Biochemist: The target is a bacterial antibiotic biosynthesis monooxygenase: MIQVIASISYDSSKSDELREILNWIVPLVHAEAGCRKYLPTVDCPMGLAIQETDSRVFTMVEEWEDEASLQAHLAAPHMDEFRERVQGIVTGVTVKVLKDF

The starting nanobody, numbered sequentially along its chain, is: EVQLVESGGGLVQPGGSLRLSCTASGMISDIISMGWYRQAPGNQRELAATIYGNGNTLYADSVKGRFTISRDKNTVYLQMNSLKPEDTAVYYCHLLIWKPKVGFKSYWGQGTQVTVSS

A model of the two together, with the target as the first chain:
Amino acid sequence: MIQVIASISYDSSKSDELREILNWIVPLVHAEAGCRKYLPTVDCPMGLAIQETDSRVFTMVEEWEDEASLQAHLAAPHMDEFRERVQGIVTGVTVKVLKDF
Amino acid sequence: EVQLVESGGGLVQPGGSLRLSCTASGMISDIISMGWYRQAPGNQRELAATIYGNGNTLYADSVKGRFTISRDKNTVYLQMNSLKPEDTAVYYCHLLIWKPKVGFKSYWGQGTQVTVSS
């Protein structure tokens, strides 16, 4: 089981456009073999002193059955289309690929 | 602009070997992975093997122990030993790169036919 945390920086003035693109891509990713979770999230500010927040970042929370399923996702044609659609909206991505301790 | 040139496919008898190669040309930046996917007629394209920038490898269960992936700079190789009829497919080279200001990019070769038949 592979967990993925992707921190995705974006132009917040275009958040409605981004939401439409996410509404389109999320069902396609859910249909991929081995996809257990693919959830776009935003900060839930609780006021915790140690909580990191950034209103210019949304977080993709993902779960994949194995490394092969994640690699197939990275190579999927609809992910190439997603990248094209978010040009000019997404400004940066960092990723953690995680397994059980 | 990135282009992938594949070679090494062909017809071989069961138990035989083939070596595929794929060279990436153009402006290549941070390589995330290079690898091989295969597609038999009527099936979806599936991962066969991939090698990551740090040298780690990932194999489909169906090819483990028989296929070996390796990389020298922008060229990836797939040594396919003990070939079986079920390995018959078009093999596609895949390159995944990250460009800091452009983002995540995927490139595919045109494919090379591997046929395992007696």

Structural biologist: Every structure and binding outcome here is computed rather than measured.

Biochemist: What does changing the nanobody's Tyr52 to Leu do?

Structural biologist: The modelled interaction gets weaker. In CDR2, Tyr52 lies against the target's Gln71 and hydrogen-bonds to it. Leucine cannot make that bond and only grazes Gln71. The nanobody's Tyr37 and Leu47 also lose contacts with that glutamine, so the tyrosine may help organize its surroundings.

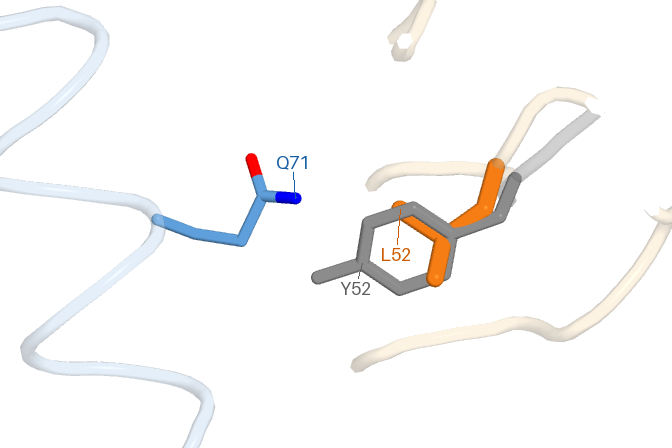
Tyr52 to Leu beside Gln71, with the old side chain gray, the new one orange and target residues blue. Only one of the repeated predictions is pictured each time, with dashes for its possible hydrogen bonds; only those that persist from model to model count as bonds in the text.

Biochemist: And Tyr52 to Lys?

Structural biologist: This candidate is inferior by the score. Lysine forms a salt bridge with the target's Glu67 but leaves Gln71, and Tyr37 and Leu47 suffer the same losses. The charge pair and some added packing elsewhere apparently cannot compensate.

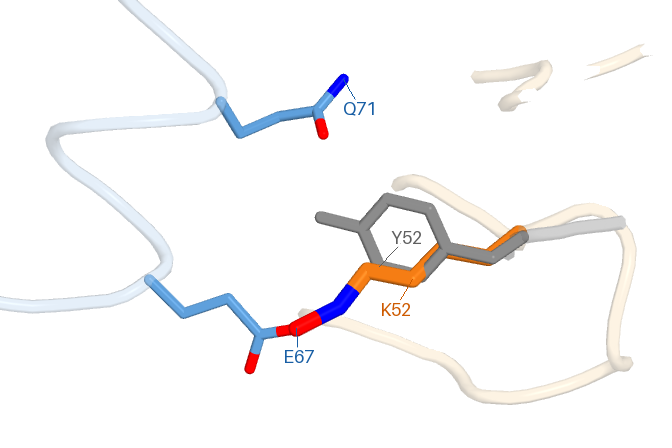
Tyr52 to Lys, with the target's Glu67 and Gln71.

Biochemist: What about Thr50 to Ile with Leu96 to Phe?

Structural biologist: The modelled interaction weakens. Originally, Thr50 rests against the target's Gln71, and Leu96, in CDR3, against its Leu74. The candidate has no reliable predicted placement, so its contacts cannot be read.

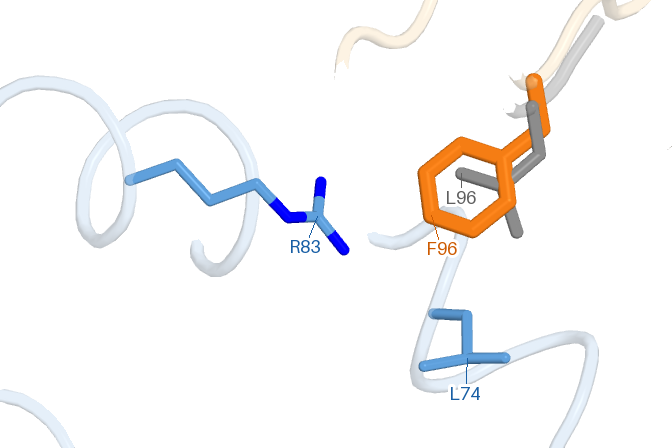
Leu96 to Phe, with the target's Leu74 and Arg83.

Biochemist: Suppose Leu96 to Phe comes with Trp98 to Ser?

Structural biologist: By the score, that is inferior. Phe96 still meets the target's Leu74, but the small, polar serine gives up tryptophan's packing against Val93. The nanobody's Ser33 and Phe104 also lose hydrogen bonds, to Gln71 and Arg83 respectively. Either substitution could be responsible.

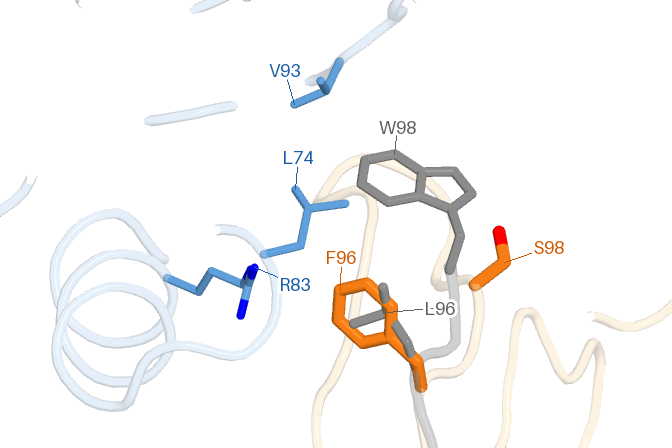
Leu96 to Phe and Trp98 to Ser, with the target's Leu74, Arg83 and Val93.

Biochemist: How do Thr50 to Ile, Tyr52 to Gly, Leu58 to Trp and Ser106 to Thr fare together?

Structural biologist: The modelled interaction gets much weaker, with no trustworthy pose. Glycine removes the ring that serves the target's Gln71, and tryptophan adds bulk where Leu58 meets Glu67. Both are plausible causes, but neither is isolated.

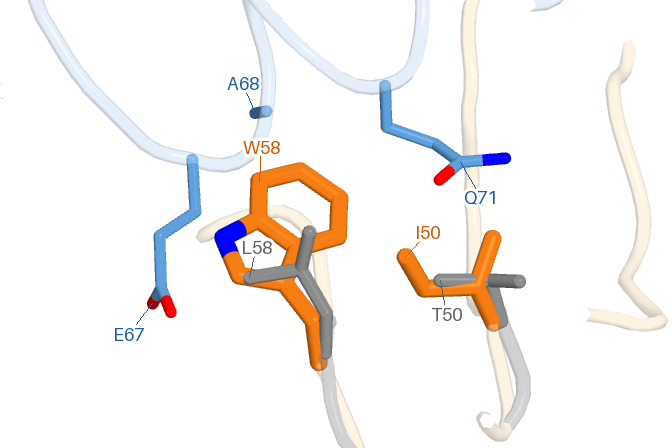
Leu58 to Trp and Thr50 to Ile, laid onto the earlier pose, with the target's Glu67, Ala68 and Gln71.

Biochemist: And Leu58 to His, Trp98 to Met, Val102 to Glu and Phe104 to Glu?

Structural biologist: Far inferior by the score, and the placement is again uncertain. Phe104 normally lies against the target's Leu74 and Arg83. A carboxylate might suit the arginine but would be a poor neighbor for leucine, though the other substitutions could matter too.

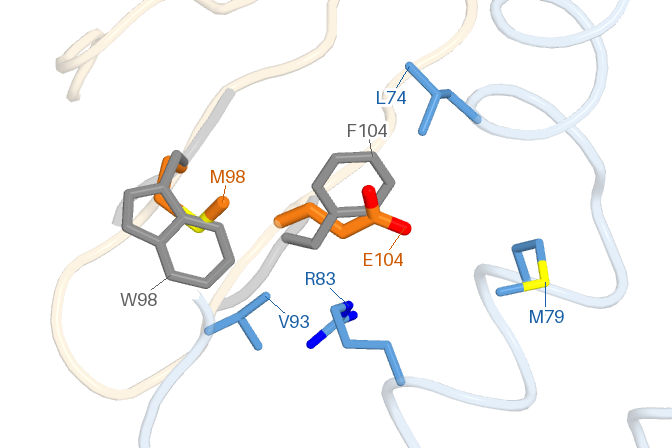
Phe104 to Glu and Trp98 to Met, laid onto the earlier pose, with the target's Leu74, Met79, Arg83 and Val93.

Biochemist: What happens with Ile31 to Leu, Thr50 to Ile, Trp98 to Phe and Pro100 to Lys?

Structural biologist: The modelled interaction gets stronger, and all four enter the baseline. Pro100 has no stable contact, whereas Lys100 makes a main-chain hydrogen bond with the backbone of the target's Val93. Proline lacks an amide hydrogen, so replacing it may permit that pairing. Ile50 and Phe98 preserve packing against Gln71 and Val93 respectively, Leu58 now reaches Gln71, and position 31 stays outside the interface. The credit cannot be divided.

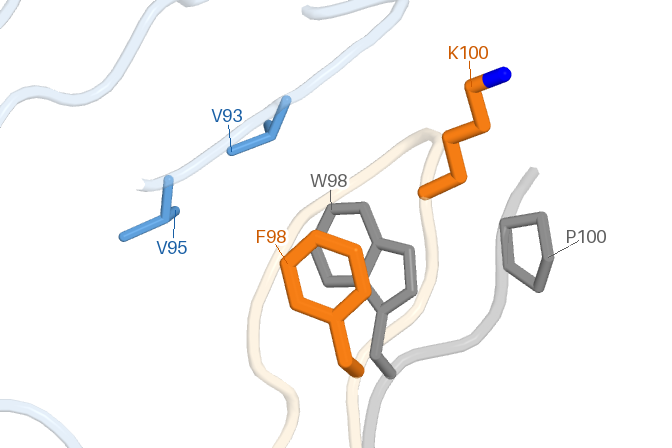
Trp98 to Phe and Pro100 to Lys, with the target's Val93 and Val95.

Biochemist: What about Ile32 to Val alone?

Structural biologist: It is superior by the score and joins the baseline. Neither side chain at this CDR1 position holds a contact with the target, yet Phe98 gains packing against the target's Val95. The smaller residue may let CDR3 settle differently.

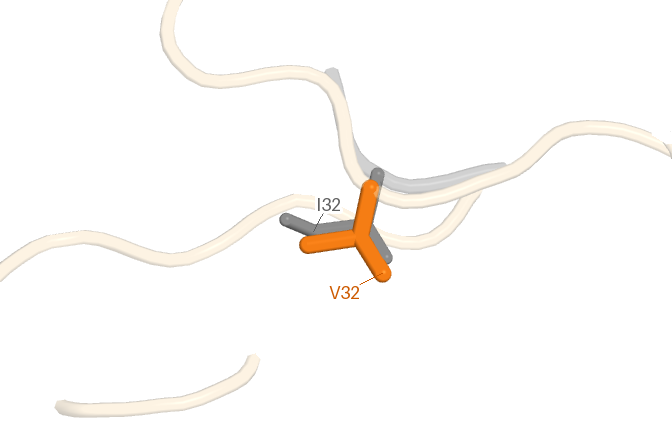
Ile32 to Val, with no target residue close enough to draw.

Biochemist: And Val102 to His with Gly103 to Pro?

Structural biologist: The modelled interaction becomes far weaker. Both original residues only brush the target's Val93. Histidine loses touch and proline presses against it. Despite new contacts with Arg83 and Asp80, the nanobody loses the Lys100 backbone bond and its packing against Val95 and Leu74. Rigid proline may distort the loop.

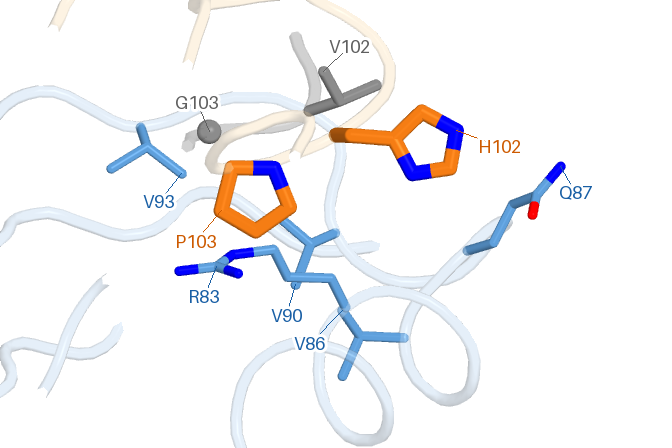
Gly103 to Pro and Val102 to His, with the target's Arg83, Val86, Gln87, Val90 and Val93.

Biochemist: How about Ser33 to His, Tyr52 to Ser, Phe98 to Met and Gly103 to Trp?

Structural biologist: That candidate is far inferior by the score and has no dependable pose. It replaces two hydrogen-bond partners of the target's Gln71 and the ring covering Val93 and Val95, so both patches may be disturbed.

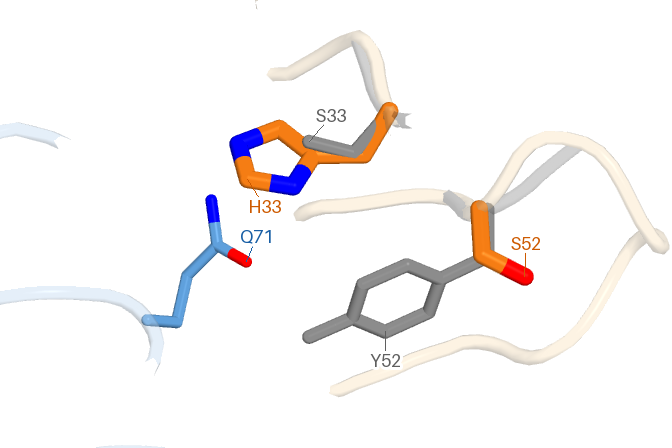
Ser33 to His and Tyr52 to Ser, laid onto the earlier pose, with the target's Gln71.

Biochemist: What does Lys101 to Leu do?

Structural biologist: It weakens the modelled interaction. Both residues merely skim the target's Val90, Thr91 and Gly92, so the contacts offer no explanation.

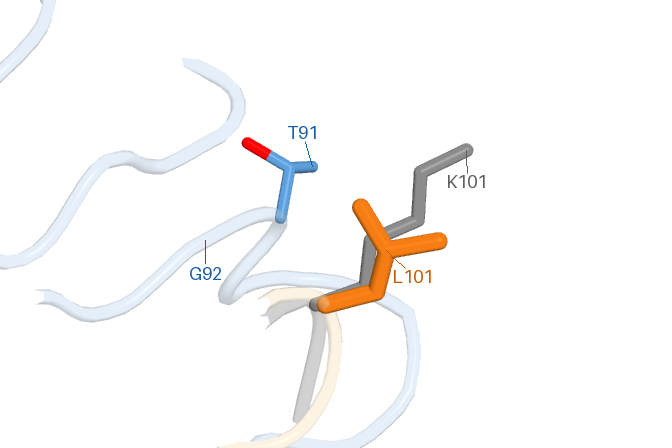
Lys101 to Leu, with the target's Thr91 and Gly92.

Biochemist: And Lys101 to Ser with Lys105 to Leu?

Structural biologist: The modelled interaction strengthens, and the baseline takes both. Ser101 skims the same target residues, while position 105 has no lasting contact before or after. Loop shape or reduced positive charge might matter, but the contacts do not say.

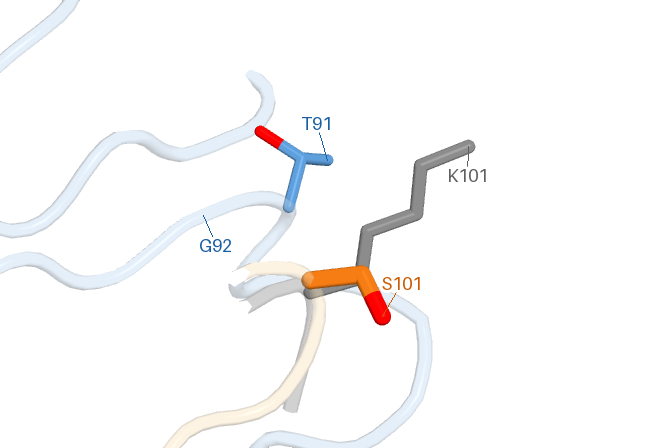
Lys101 to Ser, with the target's Thr91 and Gly92.

Biochemist: What about Gly103 to Asp by itself?

Structural biologist: By the score it is far inferior. Aspartate sits against the target's Val93, which glycine only brushes, and Phe98 loses Val95. A charge fits poorly against valine, and the loop may also need glycine's small size or backbone freedom.

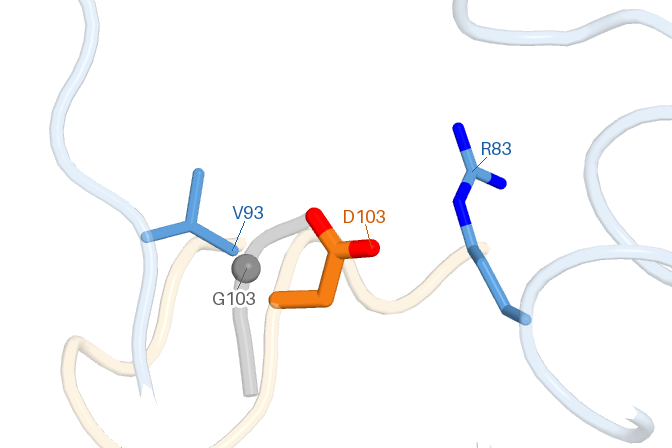
Gly103 to Asp, with the target's Arg83 and Val93.

Biochemist: And Lys100 to Phe with Gly103 to Glu?

Structural biologist: The modelled interaction gets much weaker. Phe100 loses the backbone bond to the target's Val93, which passes to Ser101, and Glu103 only grazes Gln87. Phe98 leaves Val95, while Phe104 loses Leu74 and its hydrogen bond to Arg83. Some new packing appears, but the loop seems to have slipped out of register.

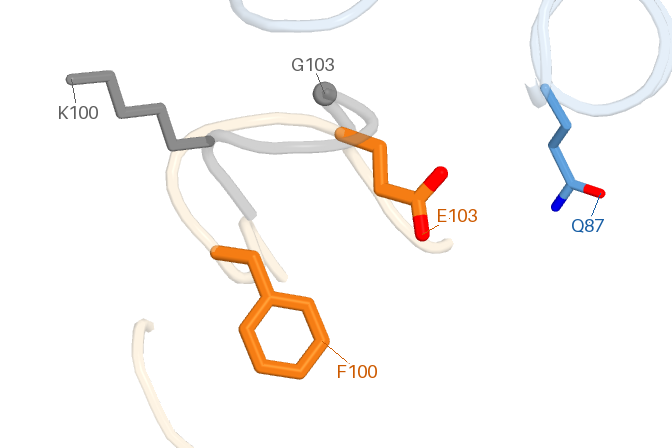
Lys100 to Phe and Gly103 to Glu, with the old binder laid onto the new pose and the target's Gln87 shown.

Biochemist: How do Phe98 to Tyr, Lys100 to Arg, Ser101 to Asp and Phe104 to Gly fare?

Structural biologist: Together they are inferior by the score. Tyr98 trades packing on the target's valines for a hydrogen bond to the Val93 backbone. Arg100 keeps the main-chain pairing and adds a bond to Thr91, which Asp101 also contacts. Gly104 gives up Leu74 and the Arg83 bond. The polar gains probably fail to repay the lost hydrophobic cover.

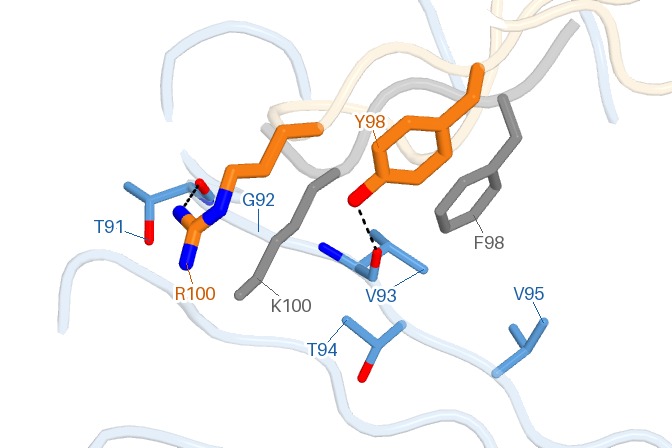
Lys100 to Arg and Phe98 to Tyr, with the target's Thr91, Gly92, Val93, Thr94 and Val95.

Biochemist: What about Tyr52 to Trp, Leu58 to Val, Lys100 to Thr and Gly103 to Val?

Structural biologist: The modelled interaction is far weaker, and no pose is convincing. The tyrosine hydroxyl disappears, position 58 shortens beside the target's Glu67, Ala68 and Gln71, and the glycine is replaced. Any of these could contribute.

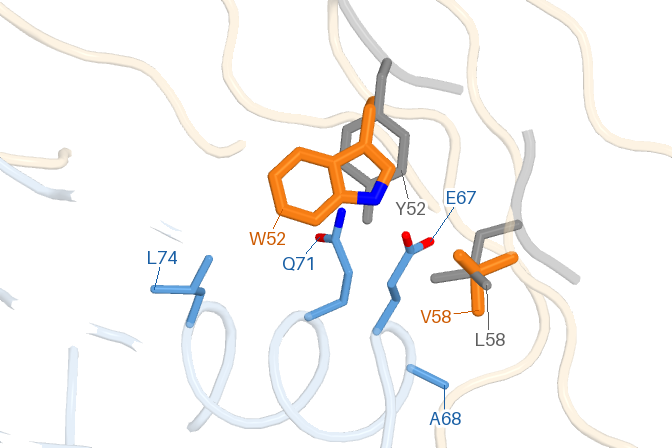
Leu58 to Val and Tyr52 to Trp, with the target's Glu67, Ala68, Gln71 and Leu74.

Biochemist: And Ser33 to Glu?

Structural biologist: The modelled interaction gets weaker. Like serine, glutamate hydrogen-bonds to the target's Gln71, but Tyr37, Leu47 and Tyr52 each lose a contact there, with Leu47 turning to Ala68 and Tyr52 bonding to Glu67. The longer side chain seems to crowd its neighbors.

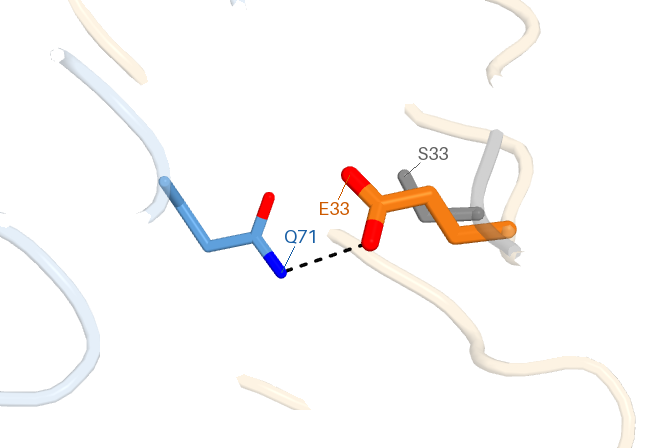
Ser33 to Glu, with the target's Gln71.

Biochemist: Which design is best overall?

Structural biologist: The baseline carrying Leu31, Val32, Ile50, Phe98, Lys100, Ser101 and Leu105. It is far superior to the start by the score, with a confidently predicted interface. Its sequence is: EVQLVESGGGLVQPGGSLRLSCTASGMISDLVSMGWYRQAPGNQRELAAIIYGNGNTLYADSVKGRFTISRDKNTVYLQMNSLKPEDTAVYYCHLLIFKKSVGFLSYWGQGTQVTVSS

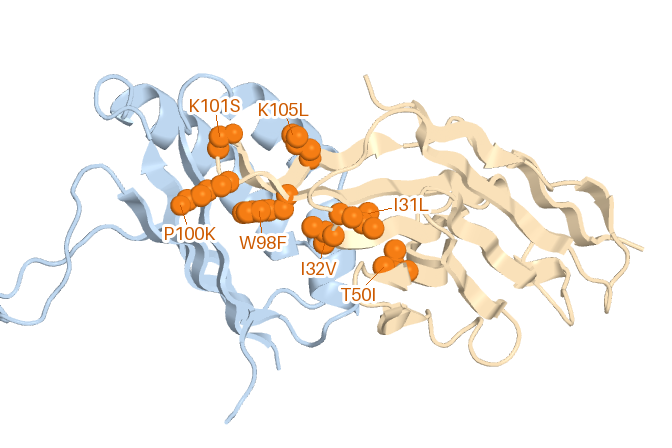
The final complex, with the target pale blue, the nanobody pale orange and side chains that differ from the start as orange spheres.

Biochemist: So what does this target want from a binder?

Structural biologist: The predictions favor surrounding the target's helical Gln71 with hydrogen bonds from a small Ser33 and from Tyr37 and Tyr52, plus aliphatic packing from Leu47, Ile50 and Leu58. Nearby, the target's Leu74 takes hydrophobic cover from Leu96 and Phe104, whose backbone bonds to Arg83. The nanobody's Tyr37, His94 and Trp108 enclose Ala75, with Trp108 also bonding to Asp80.

Along the target's strand, they favor a phenylalanine at nanobody position 98 over Val93 and Val95, and a residue at 100 whose backbone can pair with Val93. Valine at 32 appears to help indirectly. They disfavor replacing Tyr52 or Gly103, placing a long acidic side chain at 33, and trading aromatic packing for extra polar contacts.